Interviewer: The target is an ACT domain-containing protein, possibly just one domain of it. The site is a beta strand, the loop after it and a neighboring helix.

The target sequence is: MTPLPEAAITVSAVRPLDTLLRVAEEARLRRHVRVLTMSLQAMPTTGGSEIELHVQGGHRDVELLCARLRRLVDVRTVMAVPR

The starting minibinder is: DDELPLNVRYNFTFVDEDGNESKATVTNEKRFKSGDPDFGEKIREFLKEVEKEVKKAAKKLKKKQ

Modelled complex:
């Protein structure tokens, strides 16, 4: 059985803790994408925040997750990079 | 069976009137089981604790002025 590809998903967002919760909930619902790690780096004095997900899943399934994440209210950008 | 490692890092930078920077970092990490029926509630509780630590660290950094 061929192992699934890996990707890094980078999410730029506001209200980083609320957004991190919503991202975790969305990612958990995806049956064909496995989240290996999730991290948040926030800079509260400048207002920037970045959530990074390291995931396993086929390209199509990863893009579907990204599309769902882009619809979250506090999410500004979502980018996926294959690993 | 499956675990989700969650790492939260807050980086604070304050710049005073003279352009002096003060920096602090707050890091919190916890692992959650993906199959846990209380997954969302446990993450929410963890993030509430992270918020408390972030607020505490922000107050300390401002007092160093």
């Amino acid at each position: 059985m061929t192992p699934l590809p890996e990707a890094a998903i980078t999410v730029s967002a506001v209200r980083p803790l609320d957004t991190l919760l919503r991202v975790a909930e969305e990612a958990r619902l995806r049956r064909h994408v496995r989240v290996l790690t999730m991290s948040l780096q926030a800079m509260p004095t400048t207002g920037g925040s970045e959530i990074e997900l390291h995931v396993q899943g086929g390209h199509r399934d990863v893009e579907l997750l990204c599309a769902r994440l882009r619809r979250l209210v506090d999410v500004r950008t979502v980018m996926a990079v294959p690993r | 069976d499956d675990e989700l490692p969650l790492n939260v890092r807050y980086n604070f930078t304050f710049v005073d009137e003279d352009g002096n920077e003060s920096k602090a970092t707050v890091t919190n990490e916890k692992r959650f089981k993906s199959g846990d029926p209380d997954f969302g509630e446990k993450i929410r509780e963890f993030l509430k604790e992270v918020e408390k630590e972030v607020k505490k660290a922000a107050k300390k950094l401002k007092k160093k002025q």

How do they meet?

Designer: The binder's first strand pairs with the target strand, while its helix and a loop face the target helix. All structures and effects on binding here are computed estimates, not measurements.

Interviewer: Is binding worse or better with V8A, in that first binder strand?

Designer: Far worse, by prediction. V8 rests against the target's L40, and alanine probably leaves a hydrophobic gap, though the mutant cannot be placed reliably.

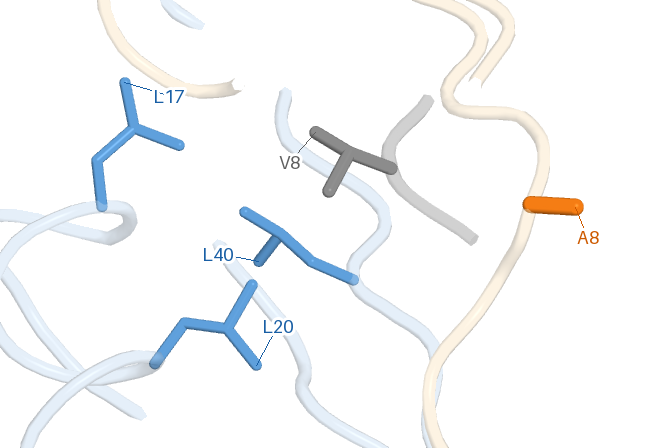
V8A laid onto the earlier pose, with the old side chain gray, the new one orange and target L17, L20 and L40 blue. Each close-up shows one of several predicted models, with close polar atoms joined by dashes; the text goes by what most predictions agree on, which may be fewer bonds.

Interviewer: Does V8K gain or lose affinity?

Designer: It loses a great deal of predicted affinity, again without a trustworthy pose. Lysine presumably brings a charge where the target's L40 needs a nonpolar partner.

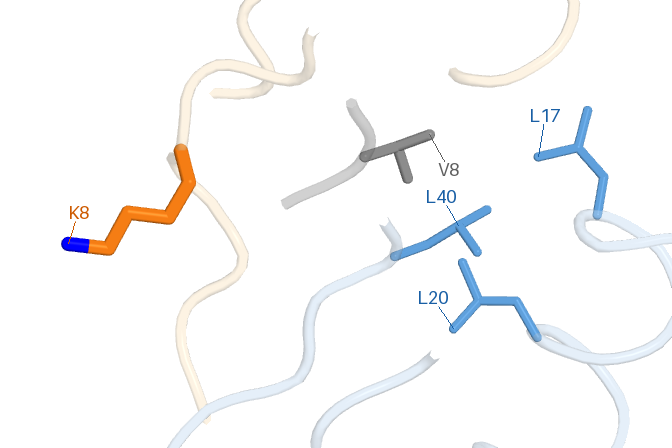
V8K laid onto the earlier pose, near target L17, L20 and L40.

Interviewer: Which way does binding move with P5W, earlier in the strand?

Designer: Nowhere; the prediction stays about flat. Tryptophan keeps proline's contact with target T37 and backbone hydrogen bond to M38. An added backbone bond to target L36 brings no evident benefit.

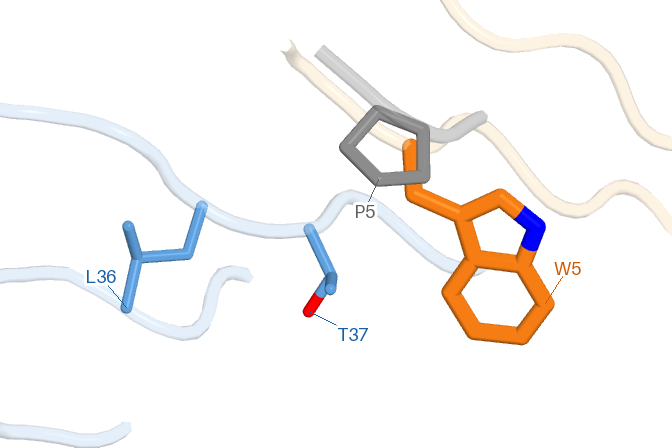
P5W beside target L36 and T37.

Interviewer: What is the verdict on L4V and Y10D in the strand, with L47T in the helix?

Designer: Looser, as modelled, with no dependable pose. Originally L4 touches target V35, T37 and M38, Y10 covers target L17, A42 and P44, and L47 meets target L17 and L21. Smaller or more polar replacements probably weaken this packing, but I cannot single one out.

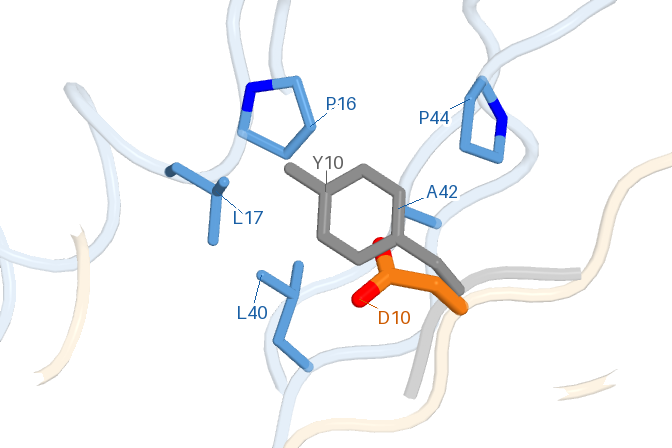
Y10D with target L17, A42 and P44.

Interviewer: Is S34V, in the binder's loop, worse or better than the start?

Designer: Better, by prediction, so it becomes the best design so far. Either residue bonds to target R28 through its backbone, and some packing on target L17, L21 and T37 disappears. The contacts don't explain the gain.

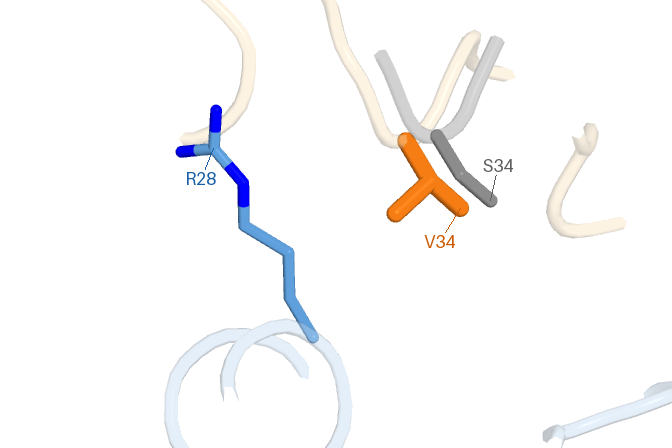
S34V beside target R28.

Interviewer: With V34 carried forward, does Y10W gain or lose affinity?

Designer: It loses predicted affinity. Tryptophan keeps tyrosine's partners and also reaches target P16 and L40. Perhaps the larger ring fits less comfortably despite touching more.

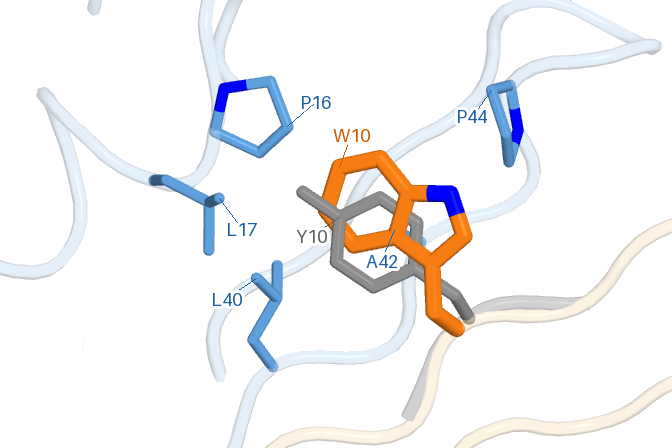
Y10W among target P16, L17, L40, A42 and P44.

Interviewer: Where does binding go with F12Q, further along the strand?

Designer: Downward, in the prediction. F12 lies against the target's P44, whereas glutamine only grazes P44 and T45. That proline ring seems to prefer a hydrophobic neighbor.

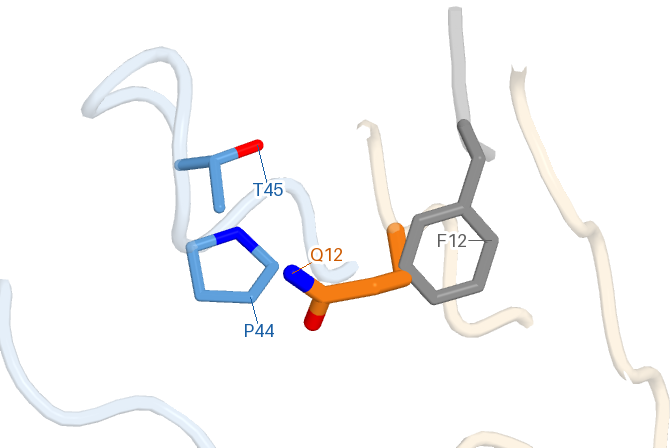
F12Q beside target P44 and T45.

Interviewer: Tighter, looser or the same with Y10V, T13N and L47M?

Designer: Much looser, as computed. V10 loses tyrosine's contact with target L17, N13 keeps the backbone bond to target T45, and M47 touches target L20 as well as L17. The binder's D36 also loses its bond to target R28. Removing the ring may matter, but that substitution isn't isolated.

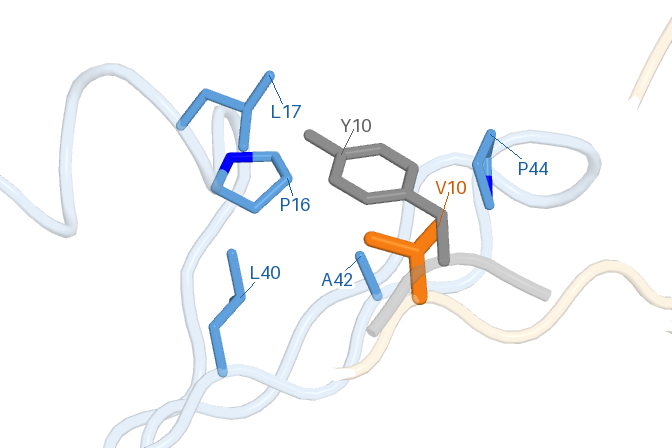
Y10V with target L17, A42 and P44.

Interviewer: Is the loop substitution D36E worse or better?

Designer: Neither; predicted binding is about unchanged. The bond to target R28 survives, probably because it uses the backbone, which both acids share.

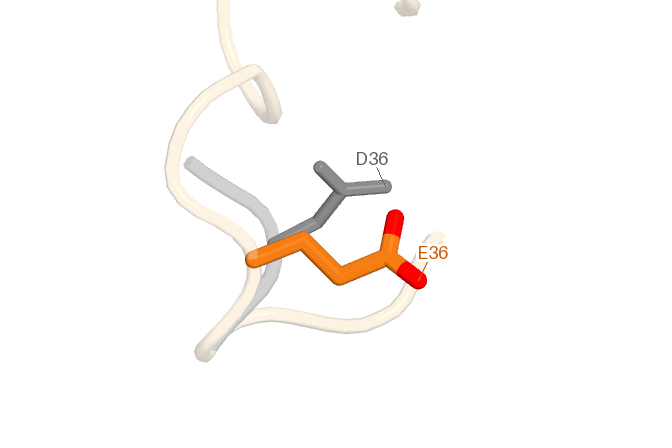
D36E, with no target residue near enough to draw.

Interviewer: Does a mutant with P5L, Y10F and T13S gain or lose affinity?

Designer: It is predicted to lose affinity. L5 adds a backbone bond to target L36, F10 adds contact with target L40, and S13 keeps the bond to target T45. These contacts don't account for the loss; tyrosine's missing hydroxyl is only one possibility.

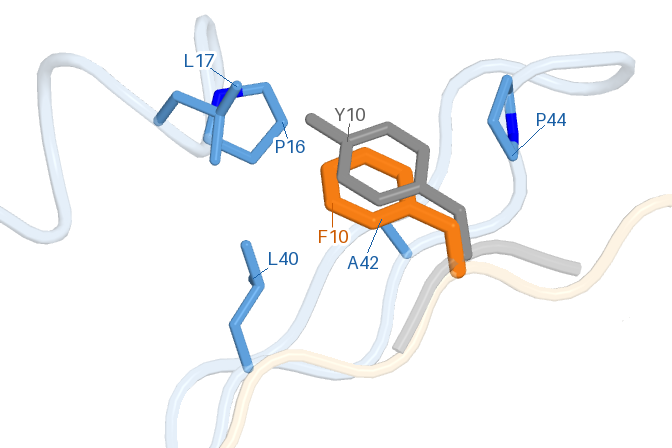
Y10F among target L17, L40, A42 and P44.

Interviewer: Which direction does binding take with L6W, F12L and T13Q?

Designer: Sharply downward, as modelled, and the pose becomes uncertain. Beforehand, L6 nestles against target L20 and M38, while F12 and T13 meet target P44 and T45. Tryptophan may be too bulky there, though the other substitutions could contribute.

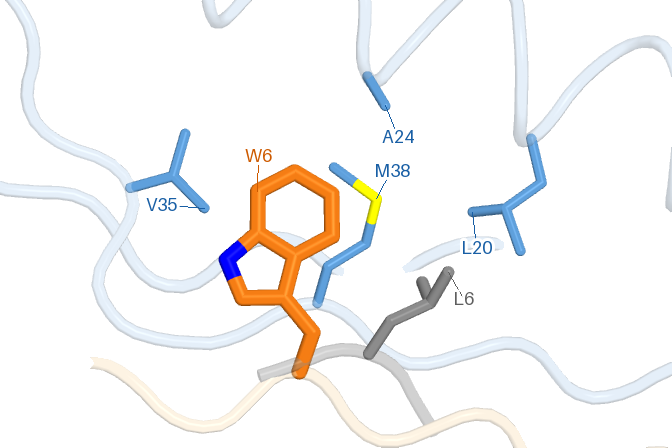
L6W near target L20, A24, V35 and M38.

Interviewer: Your verdict on N11L, also in the strand?

Designer: Tighter, by prediction. Leucine preserves the backbone bond to target A42 and adds packing against target M43, whose greasy side chain plausibly suits it better than asparagine. L11 joins V34 in the best design so far.

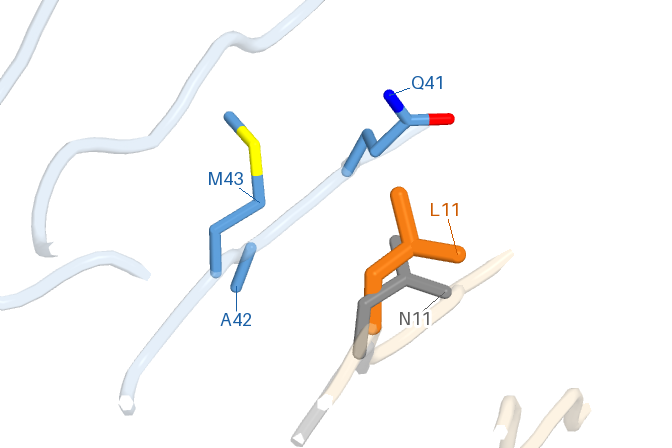
N11L beside target Q41, A42 and M43.

Interviewer: Against that design, is G40T in the helix worse or better?

Designer: Neither, in the prediction. Glycine only brushes target L21 and E25. Threonine touches E25 and hydrogen bonds to it, but may merely replace bonds to water.

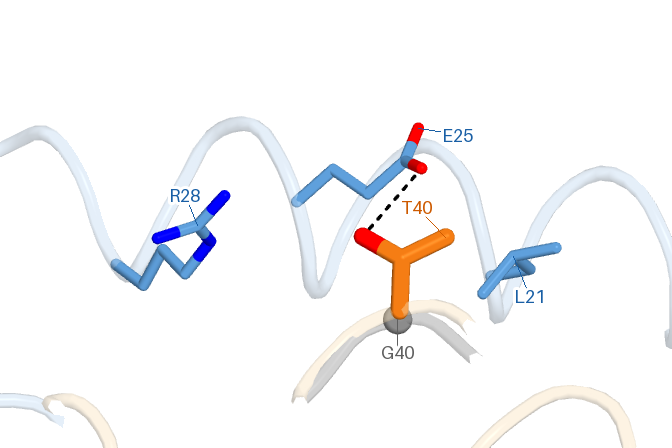
G40T near target L21, E25 and R28.

Interviewer: Does D1E, at the binder's tip, gain or lose affinity?

Designer: Neither; predicted affinity is roughly conserved. D1 leans on target R34, while glutamate finds no lasting partner, suggesting that this contact matters little.

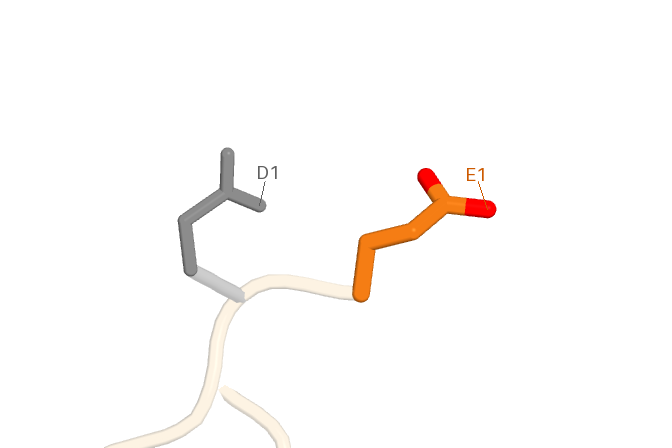
D1E with the old binder laid onto the new pose and no target residue close enough to draw.

Interviewer: Which way does R9Q move binding?

Designer: The prediction stays about level. Glutamine adds a hydrogen bond to target Q41 and retains the backbone pairing with target L40 and A42, which probably matters more.

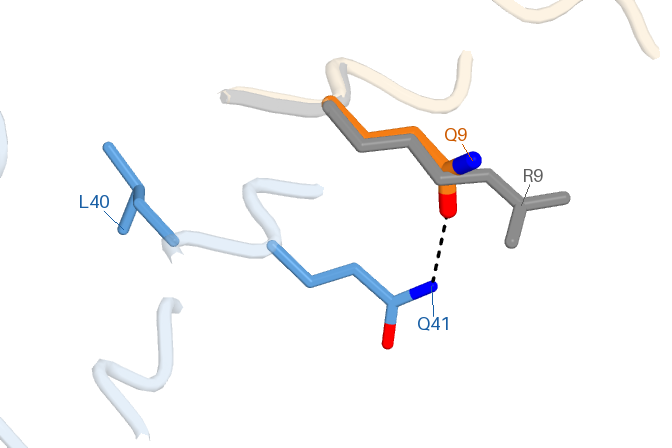
R9Q beside target L40 and Q41.

Interviewer: Tighter, looser or the same with G35K in the loop?

Designer: About the same, as computed. Glycine and lysine both only skim target R28, so the added charge seems to have little to act on.

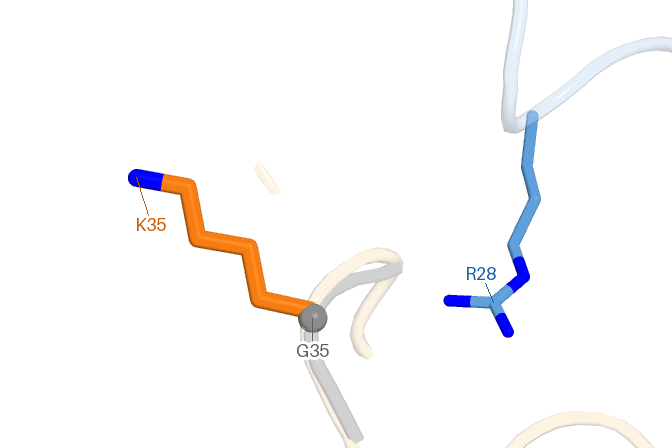
G35K near target R28.

Interviewer: Is binding worse or better with L6I, F12L and T13S?

Designer: Better, by prediction, and all three enter the best design so far. I6 touches target L20 and M38 more lightly than leucine did, and L12 still covers target P44. Where T13 now hardly reaches target T45, S13 bonds to it through both backbone and side chain. That may help, but no substitution earns the credit alone, and F12L and T13S each also appear in a losing mutant.

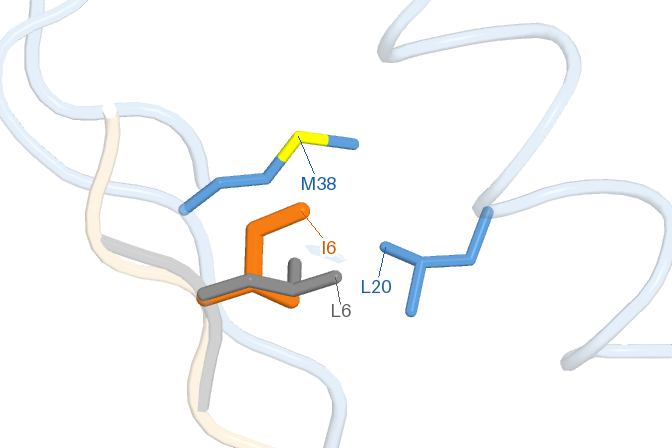
L6I beside target L20 and M38.

Interviewer: Does R9L gain or lose affinity from there?

Designer: Neither; expected affinity is much the same. Leucine keeps the backbone pairing and rests against target Q41. This position appears to accept charged, polar and nonpolar side chains.

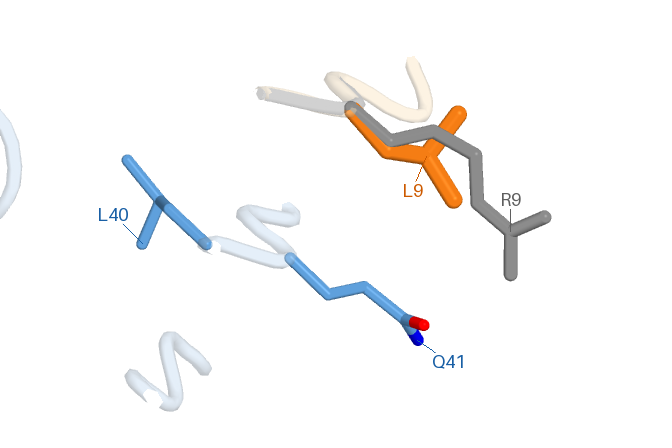
R9L beside target L40 and Q41.

Interviewer: Where does binding move with F39P, in the helix?

Designer: Downward, as modelled. F39 spans target A24 and R28, but proline reaches only R28. The binder's D1 and V34 also lose their packing on target R34 and R28, respectively. Losing the aromatic ring or constraining the backbone could be responsible.

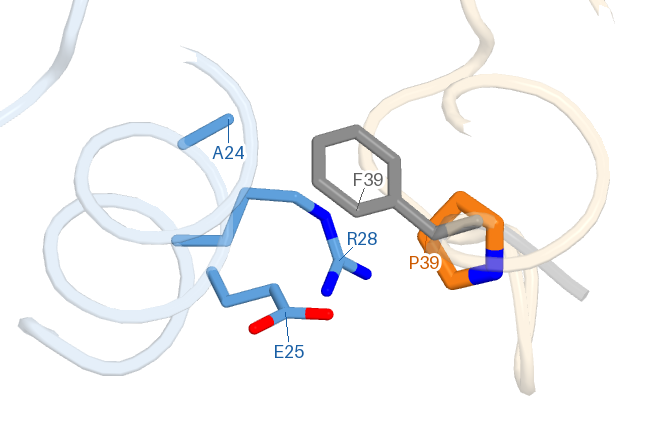
F39P near target A24, E25 and R28.

Interviewer: Which design is best overall?

Designer: The one carrying L6I, N11L, F12L, T13S and S34V. It is predicted to bind far better than the start, with a confidently modelled interface.

Its sequence is: DDELPINVRYLLSFVDEDGNESKATVTNEKRFKVGDPDFGEKIREFLKEVEKEVKKAAKKLKKKQ

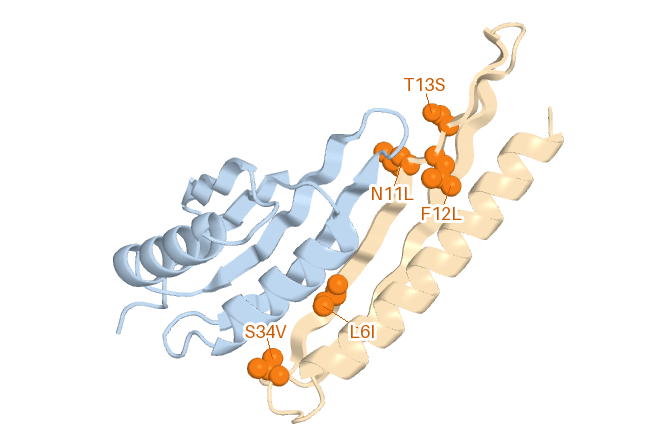
The final complex, with the target pale blue, the binder pale orange and side chains that differ from the start as orange spheres.

Interviewer: What does this target want from a binder?

Designer: The predictions favor a strand whose backbone, at positions 5, 7, 9 and 11, pairs with target M38, L40 and A42. Along it, they favor well-fitted hydrophobic side chains: valine at 8 against target L40, tyrosine at 10 across target L17, A42 and P44, leucine at 11 against target M43, and phenylalanine or leucine at 12 on target P44. Isoleucine at 6, leucine at 12 and serine at 13 are supported only as a set.

Beside the strand, they favor valine at 34 and phenylalanine at 39 near target R28. The binder's I43, R44 and L47 cover target L21, though none is varied alone.

They disfavor shrinking or charging position 8, replacing Y10, making 12 polar, putting proline at 39 and possibly adding bulk at 6. The single substitutions at 1, 5, 9, 35, 36 and 40 change little, even when they add a hydrogen bond, so an extra contact does not by itself mean tighter predicted binding.